# Mutating a minibinder against a peptidase MA-like protein

The target was a peptidase MA-like domain-containing protein from an unclassified member of Candidatus Omnitrophota.

Target sequence: MRRLCGYTLAFAFLLYCPVRAWAQSGKSFLTQYATVYYSEDRDLDDFFWKLGGQKLEFTQDKELAKNRIDRLVNRVNLILDMWPKDFKIFIYVERGALQANKVAYYDEGAKAIHISVDYASDGVLAHEIAHAIINKYFSSPIPTKTKEILCQYVDEHLWRDY

Its binding site spanned helices and neighboring loops, mixing nonpolar and aromatic side chains with charged ones. The starting design was a minibinder of 76 residues that met this surface with its first and third helices.

Starting sequence: MSDDEKRLIRALIKMIEREFRGLPDDSRRYLEPILKEIKGNDDGNTSVSLEELIELLEAIRKFTRGKRRRRRRRRR

This is the structural model for those sequences.
Amino acid sequence: MRRLCGYTLAFAFLLYCPVRAWAQSGKSFLTQYATVYYSEDRDLDDFFWKLGGQKLEFTQDKELAKNRIDRLVNRVNLILDMWPKDFKIFIYVERGALQANKVAYYDEGAKAIHISVDYASDGVLAHEIAHAIINKYFSSPIPTKTKEILCQYVDEHLWRDY
Amino acid sequence: MSDDEKRLIRALIKMIEREFRGLPDDSRRYLEPILKEIKGNDDGNTSVSLEELIELLEAIRKFTRGKRRRRRRRRR
């Protein structure tokens, strides 16, 4: 199956199967509120460094990573005072170009946050989490300008005393 | 008003309260009556509309962000 010498045909078969299984050969983990997808451990480590600015070590611990994500979600809940039931999202940790030079965005239809490691911060991620929370919390869409103001408020107040 | 609108108004008032606490004492004194009026209205849809709450929040945010920190020190 992973024969290097004969790999041209068998490995080309694996390469020519651009199934989501090879996109899924990237890594993921589950938290209470999210499924987080990432390609390589380095991408995840860099991502969490950007979120917290902490030097080392616990950013490689999966339980610390889960706790960091879930605490950030709960922090946004607290700032907005919005506690939707059964809140679940996807977070795609990407490197390089996002669509239209965006640092991050929330895909409402897919319930998915896309965020670039290169420009990530807890404020950037919290902004997109706020979009997701607002979308789940209200039964009908609120005005786009209002939603964006709330999301900006979240990112500005992320670690203020509460 | 709808339940969603009532929830949004309550969330905005809470955010305004938080911004209010971050203001200098002088500014807080002038805005306190406005805040009390907003909070004291039990029907939640008195003279202050959703749009007015948003504008107030934005005004307070811009005042607190732009006046004291940016002028004195630049953060990147």

The binder's first helix ran from target Tyr137, Phe138 and Ser139, past Leu80 and Leu150, to Tyr153 and His157. Its third helix lay along target Thr146, Ile149, Tyr153 and Glu156. Throughout, residues numbered above 76 belong to the target and the rest to the binder.

All structures and effects came from a model's assessment of predicted complexes, and none was measured. Each mutant was made from, and compared with, the best binder so far, called the working design.

1. Arginine 10 to proline, in the first helix, weakened predicted binding. Arg10 had made no lasting contact with the target, yet the mutant could not be placed with confidence. Proline lacks the backbone NH that helical hydrogen bonding needs, so it probably disturbed the helix carrying the neighboring contact residues.

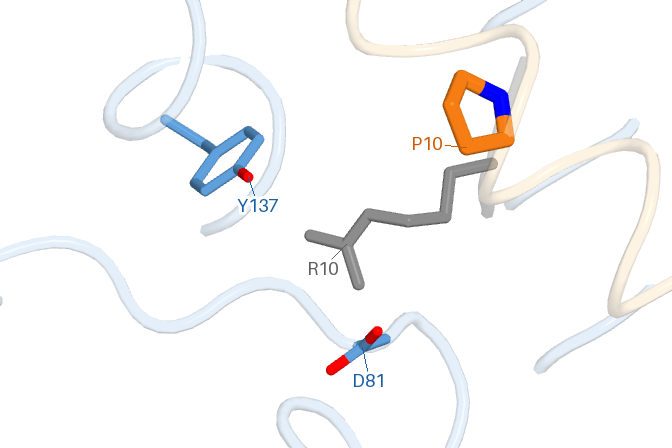
Arginine 10 to proline near target Asp81 and Tyr137, with the old side chain gray, the new one orange and target residues blue. These views use one predicted model apiece and draw its polar contacts as dashes; the discussion ignores those that don't recur across predictions.

2. The next mutant combined aspartate 4 to glutamate, leucine 8 to tyrosine, arginine 10 to glutamine and glutamate 19 to tyrosine, all in the first helix. Predicted affinity fell sharply, and no reliable pose emerged. Asp4 had hydrogen-bonded to target Ser139, Leu8 had rested against Phe138 and Ile142, and Glu19 had hydrogen-bonded to His157. Larger side chains may have fitted these places poorly, but their separate effects were unknown.

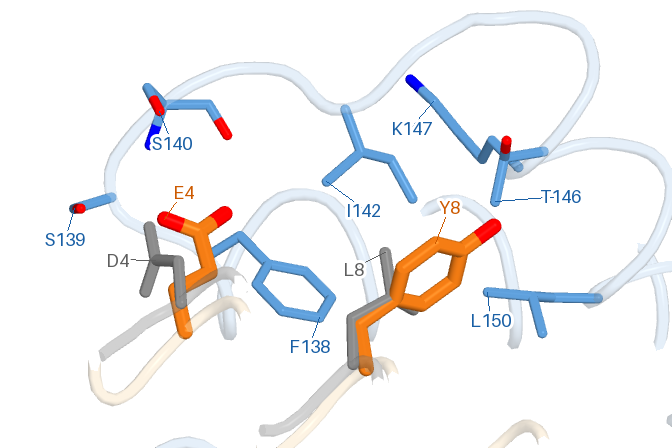
Aspartate 4 to glutamate and leucine 8 to tyrosine, overlaid on the earlier pose near target Phe138, Ser139 and Ile142.

3. With arginine 61 to methionine, in the third helix, predicted affinity rose greatly. Arg61 had lain against target Tyr153 and formed a salt bridge with Glu156. Met61 gave up the bridge, kept Tyr153 and reached Gln152, while binder Leu57 gained contact with target Ile149. A flexible, uncharged side chain apparently suited the surface around the aromatic ring well enough to outweigh the lost charge pair. This mutant became the working design.

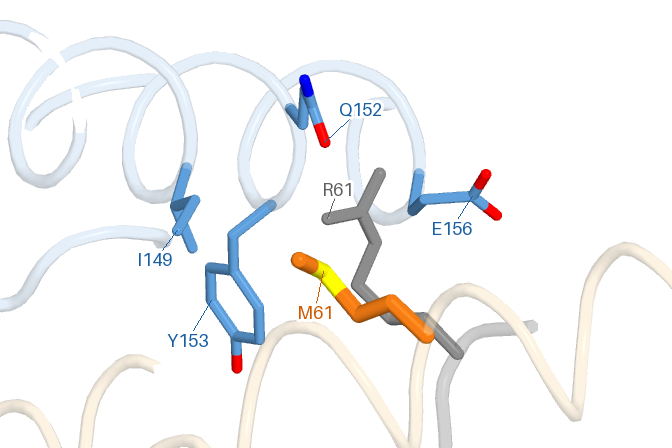
Arginine 61 to methionine beside target Ile149, Gln152, Tyr153 and Glu156.

4. Arginine 7 to isoleucine, in the first helix, left predicted affinity about the same. Arg7 had leaned on target Tyr137 and hydrogen-bonded to its backbone, whereas Ile7 touched Tyr137 and Phe138. Added nonpolar contact may have offset the missing hydrogen bond. The working design kept arginine.

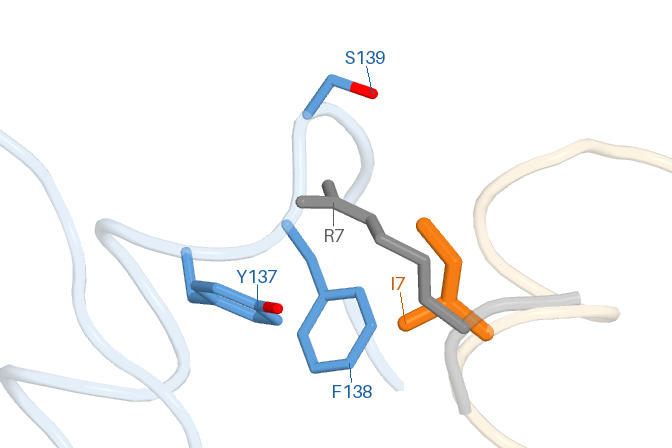
Arginine 7 to isoleucine near target Tyr137, Phe138 and Ser139.

5. Leucine 57 to asparagine, in the third helix, made predicted binding much weaker. Leu57 had nestled against target Ile149 and Tyr153, but Asn57 only grazed Ile149. The binder shifted, pulling its Met15 away from target Leu80 and Leu150 and its Ile54 away from Thr146. New contacts at binder positions 4, 8 and 12 did not compensate. A polar amide was probably a poor substitute for a hydrocarbon side chain that helped seat the binder.

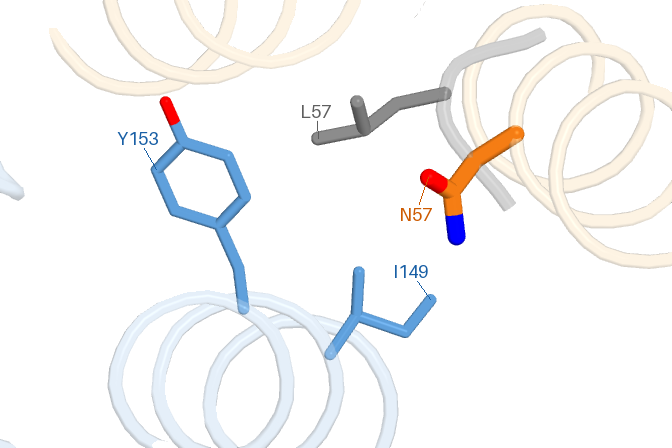
Leucine 57 to asparagine beside target Ile149 and Tyr153.

6. Leucine 8 to serine, methionine 15 to glycine, isoleucine 54 to threonine and glutamate 58 to tyrosine came together. Predicted affinity fell steeply, leaving the binder's placement uncertain. Leu8 had touched target Phe138 and Thr146, and Met15 had sat among Leu80, Leu150 and Tyr153. On the third helix, Ile54 and Glu58 had both met Ile149. Stripping nonpolar surface from both helices was a plausible cause, and glycine also tends to loosen a helix.

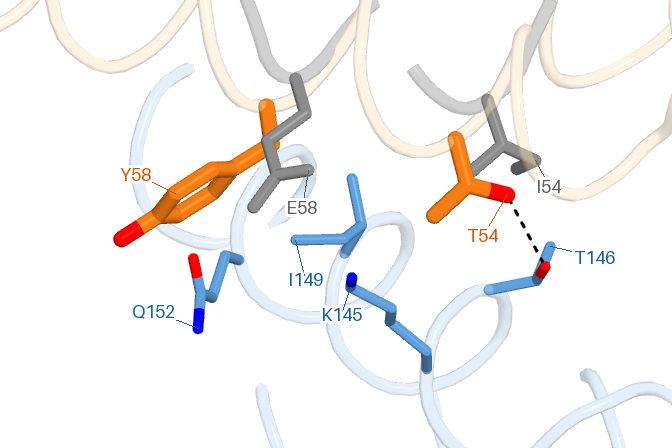
Isoleucine 54 to threonine and glutamate 58 to tyrosine near target Lys145, Thr146, Ile149 and Gln152.

7. Another mutant carried leucine 8 to phenylalanine, lysine 14 to glycine, arginine 18 to histidine and methionine 61 to tyrosine. Its predicted binding was far weaker, with no dependable pose to inspect. In the first helix, Lys14 had formed a salt bridge with target Asp81, and Arg18 had hydrogen-bonded to Tyr153. Replacing them may have hurt, as may putting rigid rings where Leu8 and Met61 already fitted.

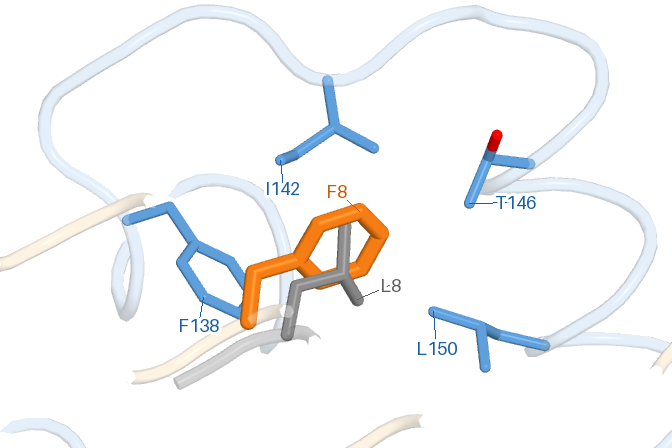
Leucine 8 to phenylalanine among target Phe138, Ile142, Thr146 and Leu150.

8. The first helix next received leucine 8 to alanine, leucine 12 to phenylalanine, methionine 15 to glutamate and glutamate 19 to aspartate. Predicted affinity fell a long way, and the complex could not be modelled confidently. Putting a charge where Met15 had met target Leu80 and Leu150 was a likely cost, since charged groups resist leaving water. Shrinking Leu8 or enlarging Leu12, which had only brushed Leu150, could also have contributed.

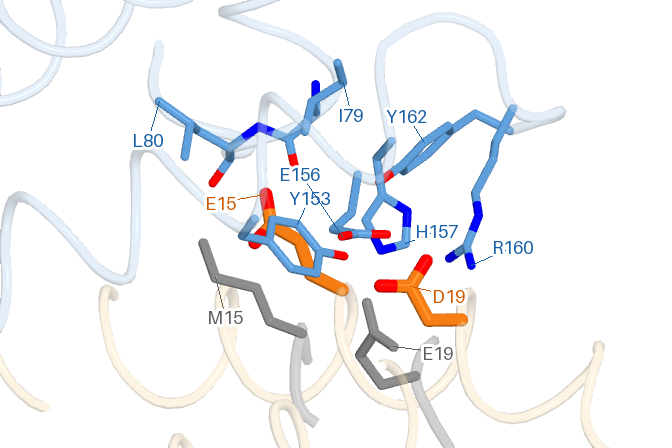
Methionine 15 to glutamate and glutamate 19 to aspartate, overlaid on the earlier pose near target Leu80, Tyr153, His157 and Arg160.

9. Arginine 7 to phenylalanine, glutamate 19 to aspartate, phenylalanine 20 to isoleucine and arginine 75 to asparagine together left predicted binding essentially unchanged. Phe7 traded the backbone hydrogen bond to target Tyr137 for contact across Met82, Tyr137 and Phe138. Asp19 lost touch with Tyr153 but preserved the hydrogen bond to His157 and the salt bridge with Arg160, suggesting that either acid could serve. Positions 20 and 75 had no persistent target contact before or after. None of these mutations was kept.

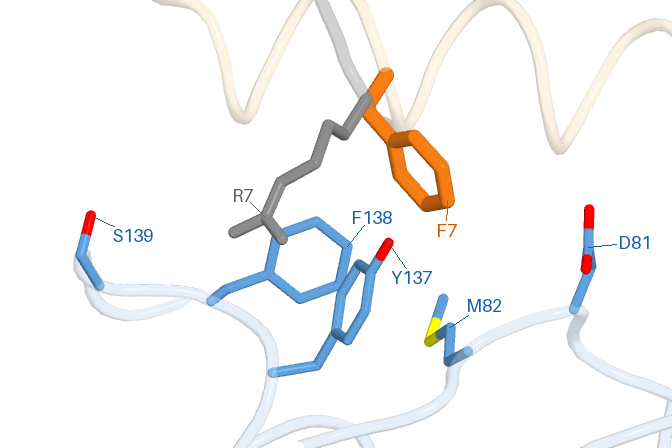
Arginine 7 to phenylalanine near target Met82, Tyr137 and Phe138.

10. Arginine 7 to phenylalanine was then tried alone, and predicted affinity held level. The ring again met target Met82, Tyr137 and Phe138, but binder Asp4 lost its packing against Ser139 and Lys14 its salt bridge with Asp81. Gains and losses seemed to cancel, and Arg7 stayed.

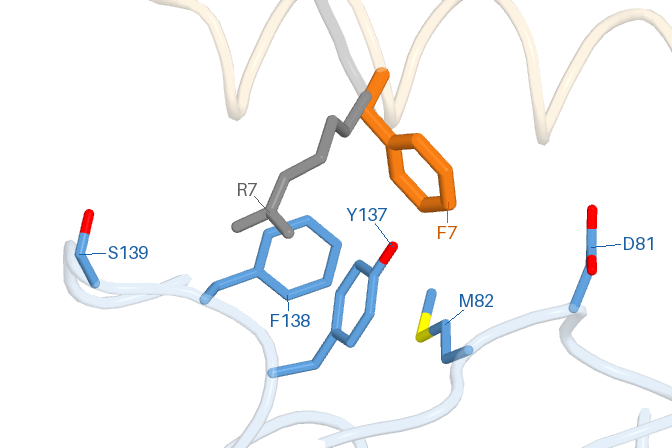
Arginine 7 to phenylalanine with target Asp81, Met82, Tyr137, Phe138 and Ser139.

11. Lysine 14 to arginine, arginine 18 to asparagine, glycine 22 to leucine and isoleucine 54 to alanine were combined, and predicted binding was stronger. Leu22, in the first helix, reached target Arg160, where glycine had made no stable contact, and binder Leu8 gained Ile142. Asn18 kept the hydrogen bond to Tyr153 while letting go of His157 and Tyr162. Arg14 only skimmed Leu80 and Asp81, without the earlier salt bridge, and Ala54 retained Thr146 but not Ile149. Leucine may have added packing and steadied the helix, though no mutation could be credited individually. All four entered the working design.

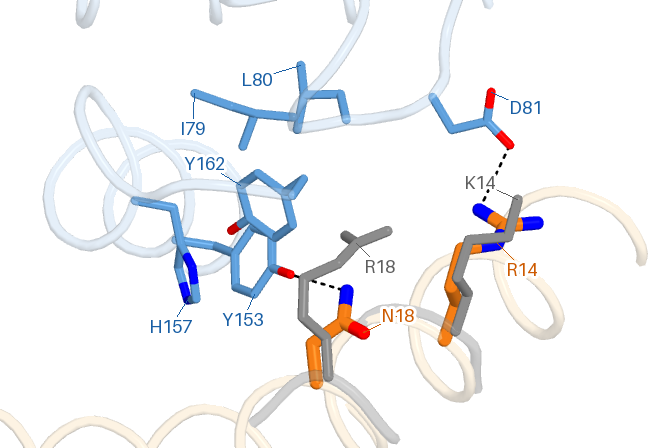
Arginine 18 to asparagine and lysine 14 to arginine near target Leu80, Asp81, Tyr153 and His157.

12. After methionine 15 to tryptophan, alanine 54 to isoleucine, glutamate 58 to tyrosine and arginine 68 to serine, predicted affinity fell heavily. No trustworthy pose remained. Tryptophan may have been too bulky for the space among target Leu80, Leu150 and Tyr153. Serine also could not reproduce the salt bridge from third-helix Arg68 to target Glu156, although it removed a positive charge that had been close to Arg160.

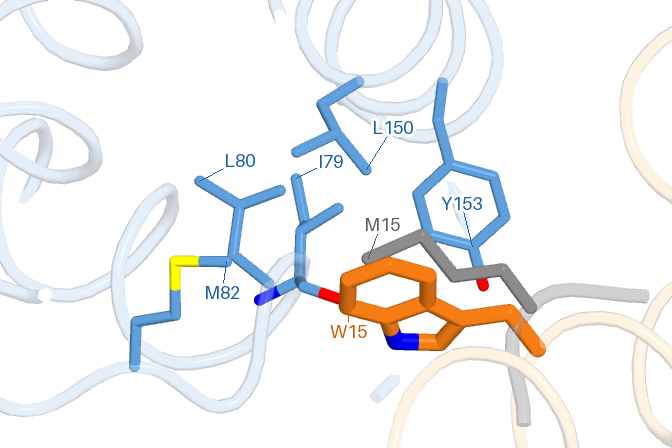
Methionine 15 to tryptophan among target Leu80, Met82, Leu150 and Tyr153.

13. Aspartate 4 to leucine, arginine 7 to methionine, methionine 15 to isoleucine and leucine 57 to isoleucine gave much weaker predicted binding. Leu4 and Met7 still touched the target but lost the hydrogen bonds to its backbone at Tyr137, Ser139 and Ser140. Ile15 no longer reached Leu80 or Leu150, Ile57 lost Tyr153, and binder Asn18 lost its hydrogen bond, despite new packing by Leu12. Isoleucine branches close to the backbone, so these losses suggested that shape mattered as well as hydrophobicity.

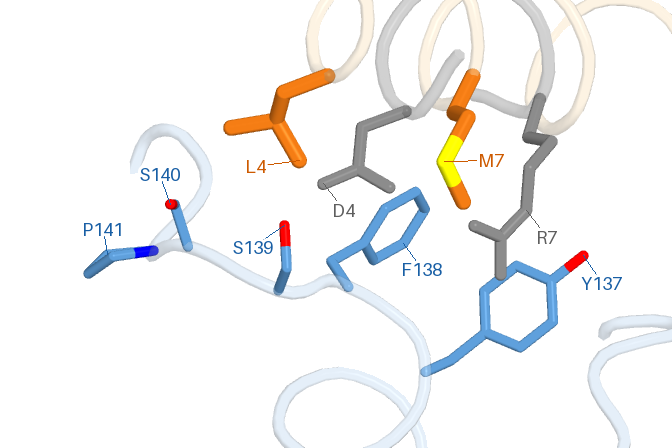
Aspartate 4 to leucine and arginine 7 to methionine beside target Tyr137, Phe138, Ser139 and Ser140.

14. Arginine 7 to phenylalanine, made in the updated working design, produced no appreciable change in predicted affinity. Phe7 covered target Met82, Tyr137 and Phe138 as before, and binder Leu50 picked up Pro143. In apparent exchange, Asp4 lost its packing with Ser139 and its hydrogen bond to Ser140, and Leu8 left Thr146. The mutation was not carried forward.

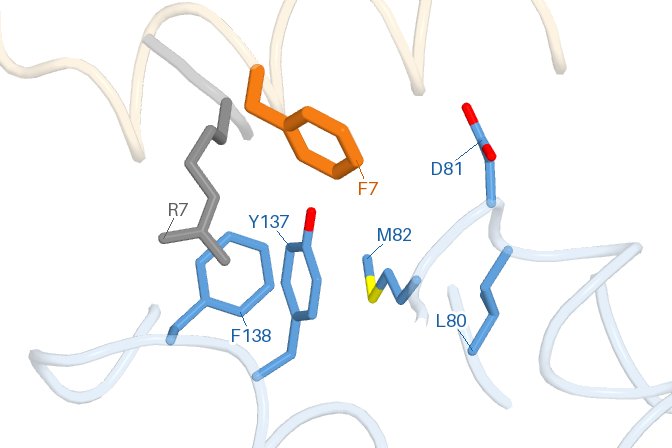
Arginine 7 to phenylalanine near target Leu80, Met82, Tyr137 and Phe138.

15. Arginine 14 to phenylalanine, glutamate 19 to histidine, leucine 22 to lysine and glutamate 58 to isoleucine were made together. Predicted affinity fell sharply. Phe14 met target Asp81, His19 still hydrogen-bonded to His157 but left Tyr153, Lys22 touched Tyr162 instead of Arg160, and Ile58 stayed on Ile149. Binder Ala54 and Arg65 lost packing with Thr146 and Glu156, respectively. Removing an acid and adding lysine near Arg160 may have been unfavorable, but the contacts did not fully explain so large a fall.

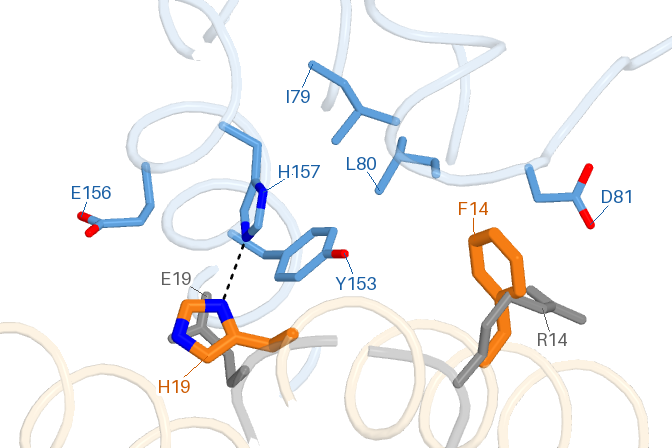
Glutamate 19 to histidine and arginine 14 to phenylalanine near target Asp81, Tyr153 and His157.

16. With glutamate 55 to asparagine, in the third helix, predicted binding was about as strong as before. A salt bridge with target Lys145 became a hydrogen bond to the same residue, so a neutral polar partner seemed sufficient. The working design retained Glu55.

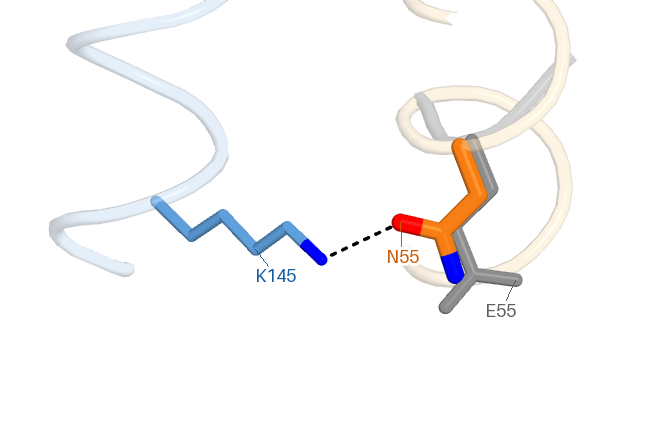
Glutamate 55 to asparagine beside target Lys145.

17. Aspartate 4 to alanine, leucine 8 to methionine, methionine 15 to leucine and glutamate 58 to tyrosine weakened predicted binding. Ala4 made only glancing contact with target Ser139 and Ser140, without the hydrogen bonds. Leu15 kept Leu80 and Tyr153 but missed Leu150, and binder Asn18 lost its bond to Tyr153. Met8 still met Phe138 and Ile142, and Tyr58 still met Ile149, which made positions 4 and 15 the likelier causes, though neither was tested alone.

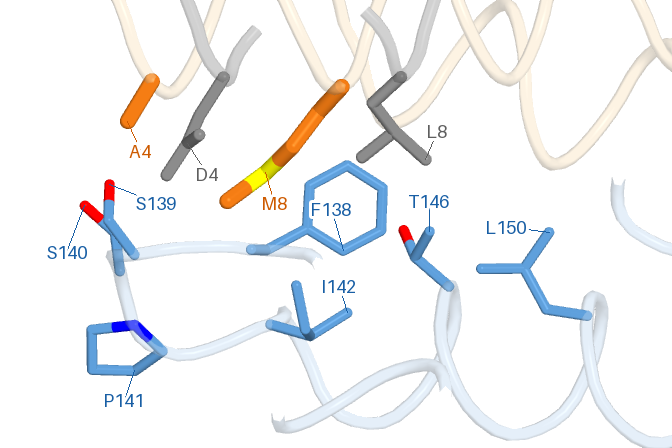
Leucine 8 to methionine and aspartate 4 to alanine near target Phe138, Ser139, Ser140 and Ile142.

The best design overall was mutant 11, which carried Met61 from mutant 3 along with Arg14, Asn18, Leu22 and Ala54. Its interface was modelled with confidence, and its predicted binding was far stronger than that of the starting design.

Final sequence: MSDDEKRLIRALIRMIENEFRLLPDDSRRYLEPILKEIKGNDDGNTSVSLEELAELLEAIMKFTRGKRRRRRRRRR

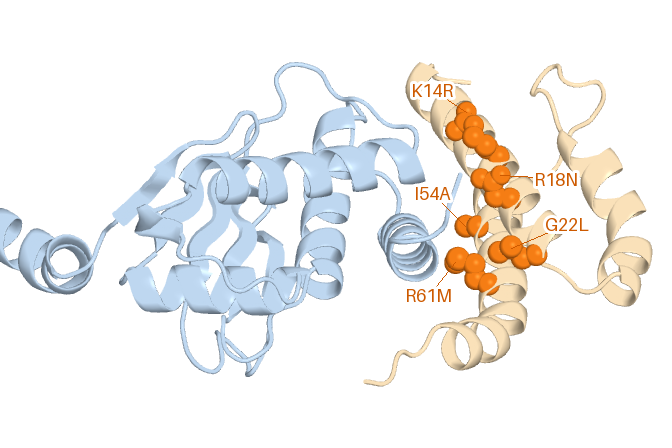
The final complex, with the target pale blue, the binder pale orange and side chains that differ from the start shown as orange spheres.

Against this target, the predictions favored a well-fitted nonpolar center around its Tyr153. The clearest evidence, from single mutations, supported leucine at binder position 57, against target Ile149 and Tyr153, and methionine at 61, against Gln152 and Tyr153. Combined mutants suggested keeping Met15 to reach Leu80 and Leu150, and Leu8 to cover Phe138 and Ile142.

Around that center, the favored design had Asp4 bonding to the target's loop backbone, Asn18 bonding to Tyr153, an acid at 19 facing His157, and Arg65 and Arg68 pairing with Glu156. Arg14, Asn18, Leu22 and Ala54 were supported only as a group. Position 7 accepted arginine, isoleucine or phenylalanine, and position 55 glutamate or asparagine. The predictions disfavored proline within the first helix and a small polar residue at 57. Less certainly, they argued against reshaping or charging position 15, replacing Asp4 or Leu8, and adding positive charge at 22 near target Arg160.